# Nanobody variants against E3 ubiquitin-protein ligase RNF181

Target, RNF181 from Endopterygota: MFEELNVLNGEKLPPPASRSAVEALPNEKIVEEGRRLQCPVCLKDHVKDETPKRMPCKHLFHNECIMPWLAKTNSCPLCRYELPTDDEDYEAWKKEKKRAKEREADIENLHNSMFS

Starting nanobody, numbered sequentially along the chain: QVQLVESGGGLVQAGGSLRLSCAASGSISSDDNMGWYRQAPGKQRELVAAIFLGYLILYADSVKGRFTLSRDNAKNTVYLQMNSLKPEDTAVYYCNVYIDGFYWGQGTQVTVSS

Modelled complex:
Amino acid sequence: MFEELNVLNGEKLPPPASRSAVEALPNEKIVEEGRRLQCPVCLKDHVKDETPKRMPCKHLFHNECIMPWLAKTNSCPLCRYELPTDDEDYEAWKKEKKRAKEREADIENLHNSMFS
Amino acid sequence: QVQLVESGGGLVQAGGSLRLSCAASGSISSDDNMGWYRQAPGKQRELVAAIFLGYLILYADSVKGRFTLSRDNAKNTVYLQMNSLKPEDTAVYYCNVYIDGFYWGQGTQVTVSS
Repeated sequence: MFEELNVLNGEKLPPPASRSAVEALPNEKIVEEGRRLQCPVCLKDHVKDETPKRMPCKHLFHNECIMPWLAKTNSCPLCRYELPTDDEDYEAWKKEKKRAKEREADIENLHNSMFS
Repeated sequence: QVQLVESGGGLVQAGGSLRLSCAASGSISSDDNMGWYRQAPGKQRELVAAIFLGYLILYADSVKGRFTLSRDNAKNTVYLQMNSLKPEDTAVYYCNVYIDGFYWGQGTQVTVSS
């Protein structure tokens, strides 16, 4: 069972990844031992012939570690790469937040060029 | 660079409580993963409790309801309150943080006697 700390400050809490996004994640068979590949959640090595899940960010997880995680949130536990969600309001908010950040960067670049 | 210092381990009778602390120094953010893993003699290191991405806490099934993870972001410190301790909780407890890689503390011994 997971406990969740609210990431407060007026931001919307992250919803879980959509079922379709999770189902689309490939399982990759481990064919070679001797490389130190660890599941980032439990920090145990992947064993030959396991079929862990690969996130689009390329991080590799045991199914029993990542599946409960994605049932509660939508991002890679290591690098924060986000999968799509079924929460239309969250997806719209995320898109608008990205646009606002891009506008701030554009304004800062204009400001810097004026004073160079 | 990050250094981790664990404290709070020791010997305690079954049913007792301990509170572990892990203070992180260096460049660390409130969003960085931090938590506790433990290793008993002859066993692999296992997750005990960790906070991921600044907001989501995972507990091992064996400690749920007995252990509570908390974080003081101002001090870059995580705490593990361990209640209703059992002899099976005897292990070296390691603090771990992920930033651009994994960083481990030296470990603190917890021994629970019957």

Every structure and effect described here is computed by prediction rather than measured.

## Binder loops facing the target's P77 and L78

Trial 1 tests F52L in the binder's CDR2, where the phenylalanine rests against target V41, W69 and P77. Next to the starting design, the variant is predicted to bind far worse, and no reliable pose emerges. Leucine is also hydrophobic, but probably cannot replace a flat ring among these nonpolar residues.

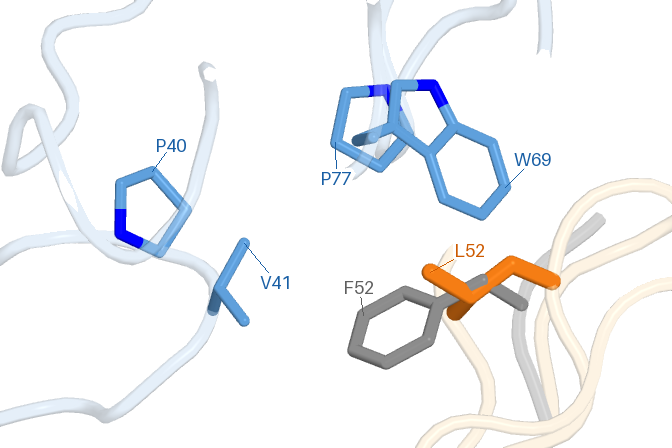
F52L, with the old side chain in gray, the new in orange, and target P40, V41, W69 and P77 in blue. Throughout, dashed lines are the polar contacts of just the one model drawn; the text follows the consensus of the predictions, so the two can differ.

Trial 2 makes the neighboring replacement L53H. The leucine touches target W69, P77 and R80. L53H likely favors complex formation, and it enters the working design. Histidine keeps those contacts and adds hydrogen bonds to the backbone of target C76 and P77. The gain plausibly comes from a ring that can both pack and satisfy exposed backbone groups.

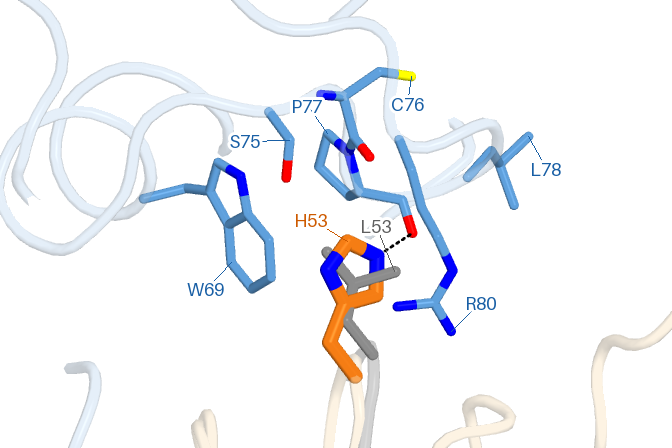
L53H with target W69, C76, P77 and R80.

Trial 3 introduces F102V in CDR3, where the ring lies on target L43 and L78. Were the binder to take on F102V, the expected result would be little change in binding, so F102 stays. Valine only grazes target Q38 and L43, and the pose shifts. Binder H53 trades target W69 for L78, one of several gains and losses that may cancel.

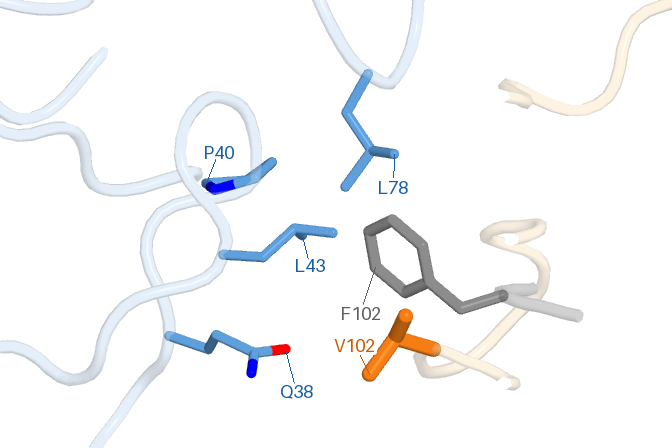
F102V with target Q38, P40, L43 and L78.

Trial 4 tests H53G at the histidine that hydrogen-bonds to target C76 and P77 and touches W69 and R80. Compared with the working design, the variant is predicted to bind far worse. No dependable complex is modelled. Glycine offers neither leucine's packing nor histidine's polar atoms, and may also loosen the loop.

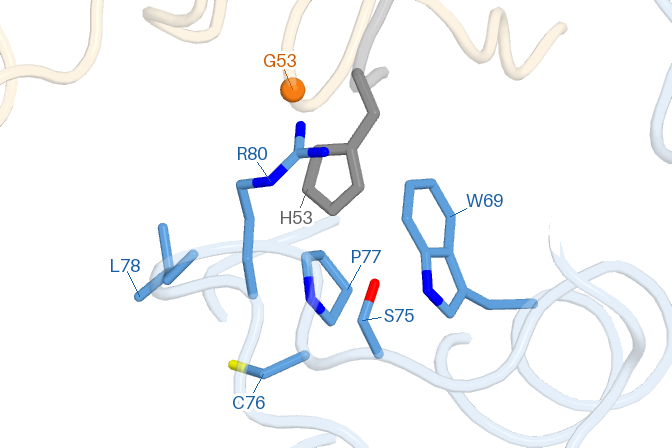
H53G with target W69, C76, P77 and R80.

## The target's N-terminal segment and flanking contacts

Trial 5 makes I57N in CDR2. The isoleucine leans on target L5, and its backbone pairs with that of target E3. I57N likely disfavors complex formation. Asparagine holds no persistent contact, and binder Y55 and Y59 lose their backbone bonds to target L5 and M1. A hydrophobic, β-branched side chain may help keep the two chains aligned.

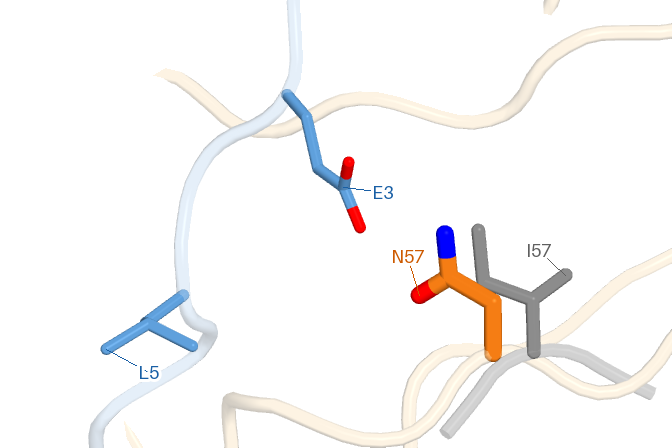
I57N with target E3 and L5.

Trial 6 tests L58Y, at a CDR2 leucine touching target M1 and F2. Adopting it is predicted to leave binding about the same, and L58 is retained. Tyrosine meets the same partners, while binder L47 gains contact with target V41 and C42. The position appears to have room for a ring without profiting from one.

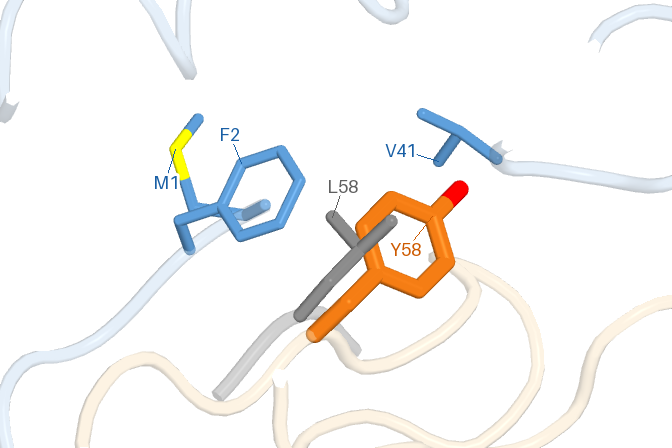
L58Y with target M1, F2 and V41.

Trial 7 pairs L58Y with Y98W in CDR3. Binder L58 touches target M1 and F2, and Y98 sits on target L78. Relative to the working design, the variant is predicted to bind worse. Both new residues keep their partners, so the contacts do not explain the loss. Since L58Y alone is roughly neutral, the bulkier tryptophan is the likelier cause.

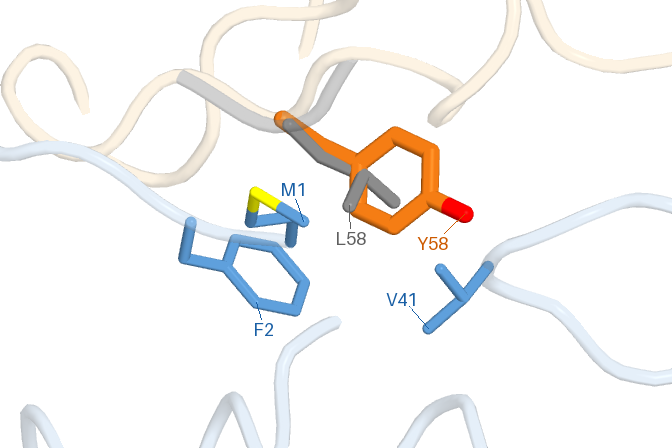
L58Y, one replacement of the pair, with target M1, F2 and V41.

## CDR1 and the hydrophobic face of CDR2

Trial 8 introduces N33S in CDR1, where asparagine hydrogen-bonds to the backbone of target P77. N33S likely disfavors complex formation. Serine merely brushes P77, and a new hydrogen bond from binder H53 to target R80 does not compensate. The shorter side chain probably cannot reach the backbone as the amide does.

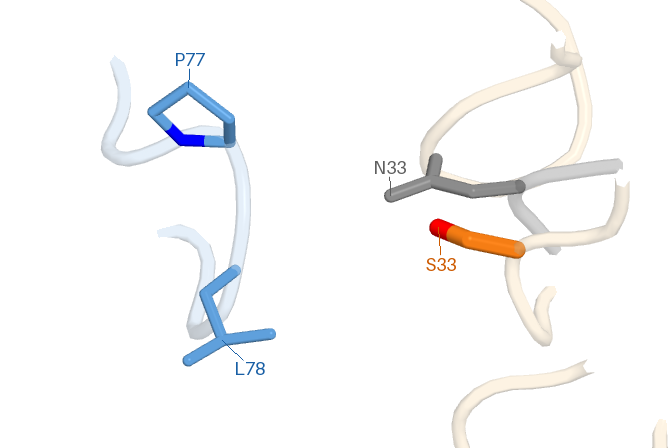
N33S with target P77 and L78.

Trial 9 combines Y55F and L56R in CDR2. Binder Y55 touches target L8, L13 and P14, hydrogen-bonds to T73 and pairs with the L5 backbone; binder L56 contacts target E4, W69, K72 and T73. Were the binder to take on both, a large loss of binding would be expected. The model finds no convincing pose. Losing the hydroxyl or placing a positive charge beside target W69 and K72 could each be responsible.

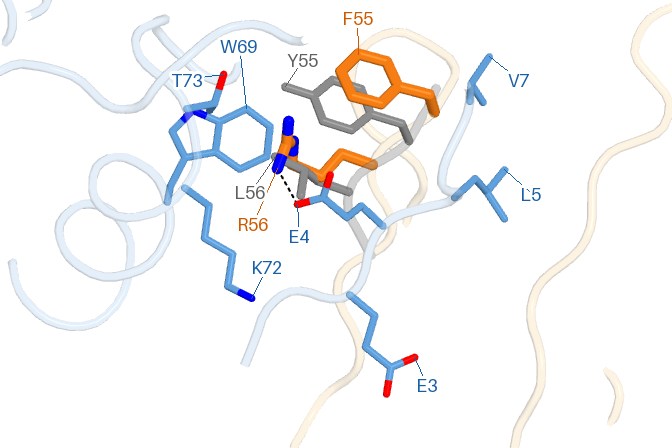
Y55F and L56R with target E4, L5, W69, K72 and T73.

Trial 10 combines F52L and Y55L. Binder F52 now touches target F2 as well as V41, W69 and P77, while Y55 contacts target L5, L8, L13, P14 and T73. Next to the working design, predicted binding is far weaker, with no trustworthy pose. F52L alone has this effect on the starting design, so little is learned about Y55L.

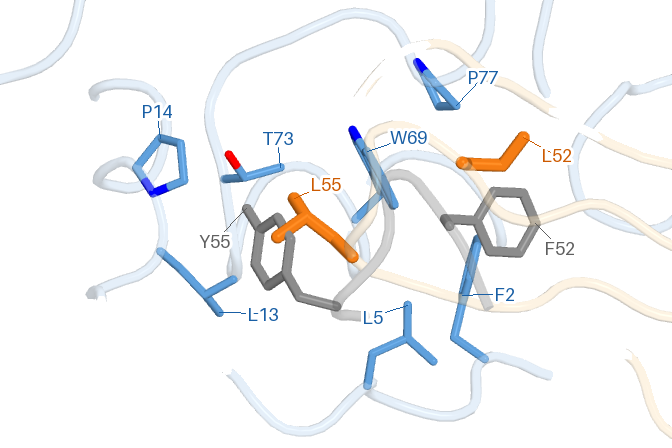
F52L and Y55L with target F2, L5, L13, P14, W69, T73 and P77.

Trial 11 tests F52W at the same ring amid target F2, V41, W69 and P77. The replacement likely disfavors complex formation. Tryptophan keeps V41, W69 and P77 but loses F2. Aromatic character alone seems insufficient, and the larger ring may fit the site less well.

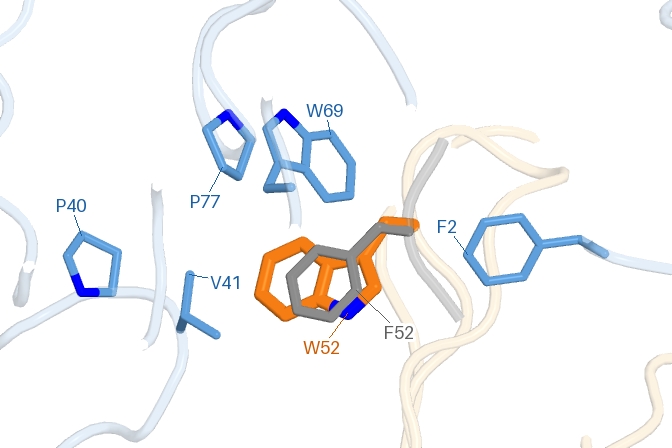
F52W with target F2, P40, V41, W69 and P77.

Trial 12 combines N33Y and F102Y. Binder N33 bonds to the target P77 backbone, and F102 touches target L43 and L78. Taking on both is predicted to weaken binding greatly. Y102 keeps L43 and hydrogen-bonds to the target P40 backbone, but Y33 has no lasting contact, and binder D31 loses its salt bridge to target R80. Losing the N33 bond is a plausible contributor, as with serine, though neither replacement is tested alone.

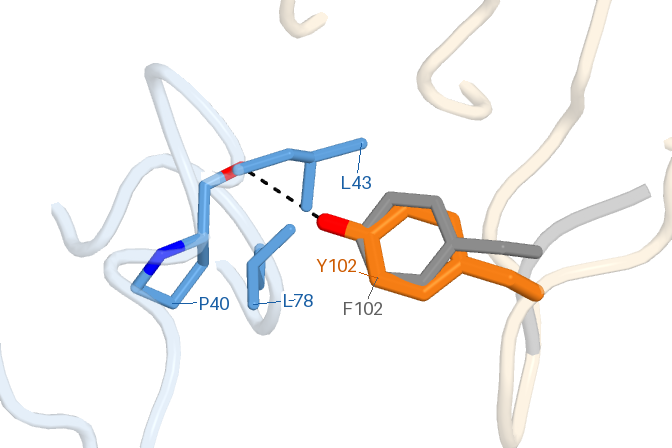
F102Y, one replacement of the pair, with target P40, L43 and L78.

Trial 13 tests Y55R with L58F. Binder Y55 contacts target L5, L8, L13, P14 and T73, and L58 touches target M1 and F2. The variant is predicted to bind about as well as the working design and is not carried forward. R55 keeps the L5 backbone pairing, touches target E11 and L13, and hydrogen-bonds to the E11 and K12 backbone. F58 keeps leucine's partners. Arginine's new bonds may offset the lost tyrosine contacts.

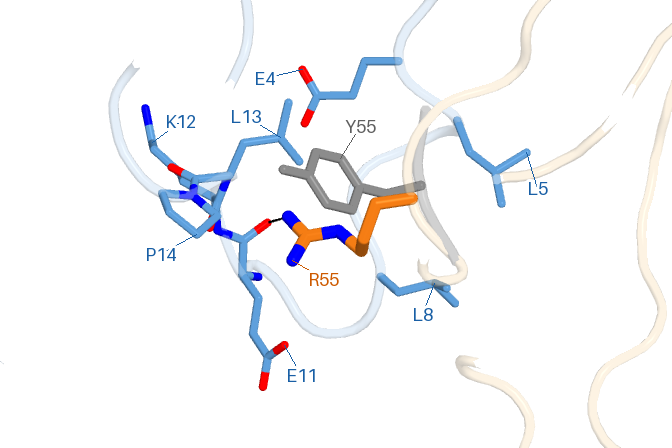
Y55R, one replacement of the pair, with target L5, E11, K12 and L13.

Trial 14 makes F52M, again at the ring touching target F2, V41, W69 and P77. F52M likely disfavors complex formation. Methionine retains only W69, and the salt bridge from binder D31 to target R80 disappears. With leucine and tryptophan also faring worse, the site appears to select phenylalanine's particular size and shape.

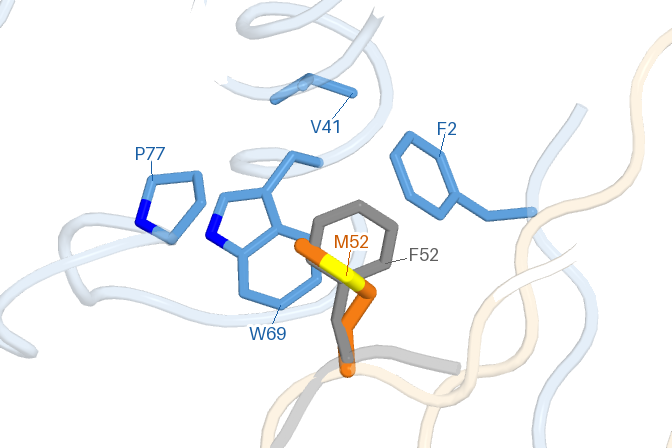
F52M with target F2, V41, W69 and P77.

Trial 15 combines M34R in CDR1 with L56I. Binder M34 has no regular target contact, while L56 touches target E4, W69, K72 and T73. Were the binder to take on both, the predicted result would be improved binding, and both join the working design. I56 keeps W69 and T73 and exchanges E4 and K72 for target F2; R34 makes no stable contact. Isoleucine may suit these nonpolar neighbors better, but an indirect effect of R34 cannot be excluded.

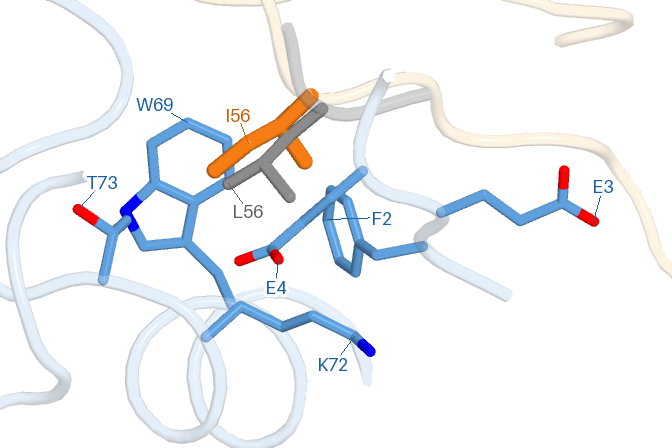
L56I, one replacement of the pair, with target F2, E4, W69, K72 and T73.

## Contacts around the target's L13 and L43

Trial 16 tests Y55D. The tyrosine now touches target L13, hydrogen-bonds to T73 and pairs with the L5 backbone. Next to the working design, the variant is predicted to bind worse. Aspartate pairs with the target L8 backbone instead and lies near target E11, while binder F52 and I56 both lose target F2. Repulsion from E11 is a likely factor, consistent with the apparent tolerance of arginine here.

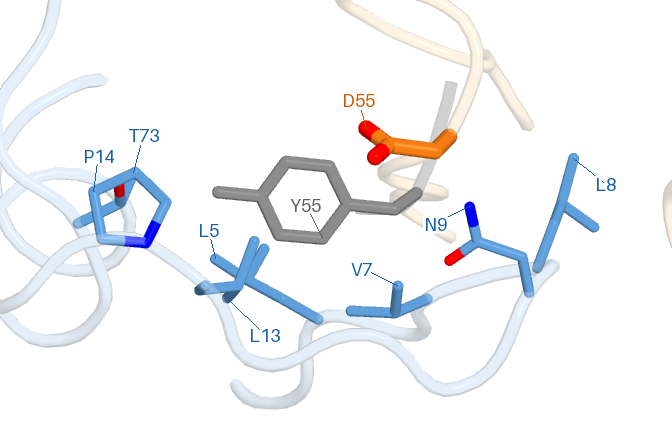
Y55D with target L5, L8, L13 and T73.

Trial 17 combines I56K and I57F. Binder I56 touches target F2, W69 and T73, and I57 rests on target L5 while pairing with the E3 backbone. The pair likely disfavors complex formation strongly, and no credible pose results. As in trial 9, a positive charge replaces a hydrophobic residue at position 56, but the ring at 57 could also be responsible.

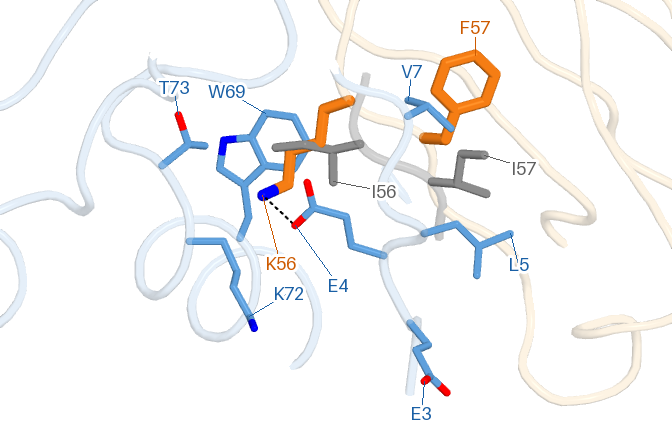
I56K and I57F with target F2, E3, L5, W69 and T73.

Trial 18 returns to F102V, with the phenylalanine now touching only target L43. Adopting it is expected to improve binding, so it enters the working design. Valine keeps L43 as the pose shifts. Binder Y55 gains target V7, E11 and a backbone bond with L8, while binder D31 loses its salt bridge to target R80, F52 loses target F2 and H53 loses target W69. The smaller side chain may permit a better overall seating. Its neutral result in trial 3 suggests that the benefit depends on M34R, L56I or both.

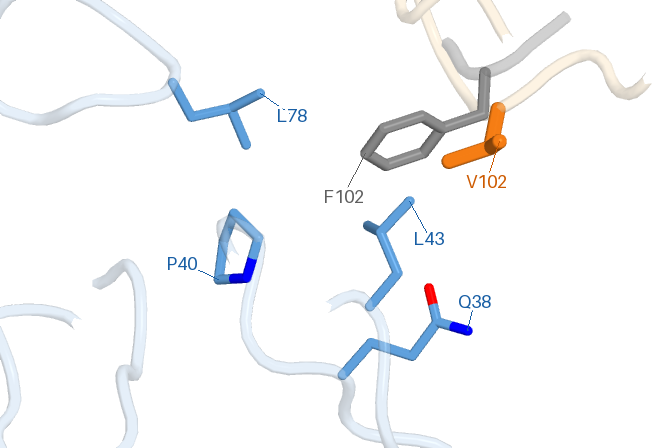
F102V with target Q38, P40, L43 and L78.

## The interface as a whole

The best design carries M34R, L53H, L56I and F102V. It is predicted to bind far better than the starting nanobody, with a confidently modelled interface.

Final sequence: QVQLVESGGGLVQAGGSLRLSCAASGSISSDDNRGWYRQAPGKQRELVAAIFHGYIILYADSVKGRFTLSRDNAKNTVYLQMNSLKPEDTAVYYCNVYIDGVYWGQGTQVTVSS

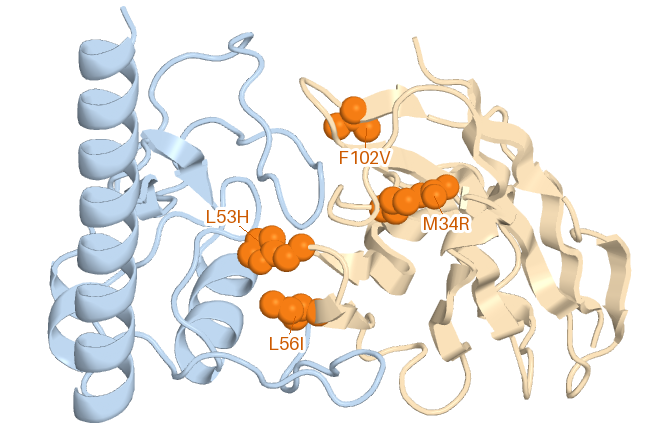
The final complex, with the target in pale blue, the binder in pale orange and the changed side chains as orange spheres.

The predictions favor a binder centered on CDR2. Phenylalanine at 52 covers target V41, W69 and P77, while histidine at 53 and asparagine at 33 hydrogen-bond to the target backbone around P77. Hydrophobic residues at 56 to 58 hold the target's N-terminal segment, whose alignment varies between models; binder I57 ends up paired with target N6. Isoleucine at 56 is favored in combination with R34. Position 58 accepts leucine or an aromatic ring, and 55 suits tyrosine or possibly arginine.

Nearby, binder Y98 covers target L78, and binder Y37, W104 and V102 surround target L43, although valine's advantage depends on the rest of the design. The predictions argue against leucine, methionine or tryptophan at 52, glycine at 53, serine at 33, aspartate at 55 and asparagine at 57. Positive charge at 56, tyrosine at 33 and tryptophan at 98 also look unfavorable, though each is seen only alongside another replacement.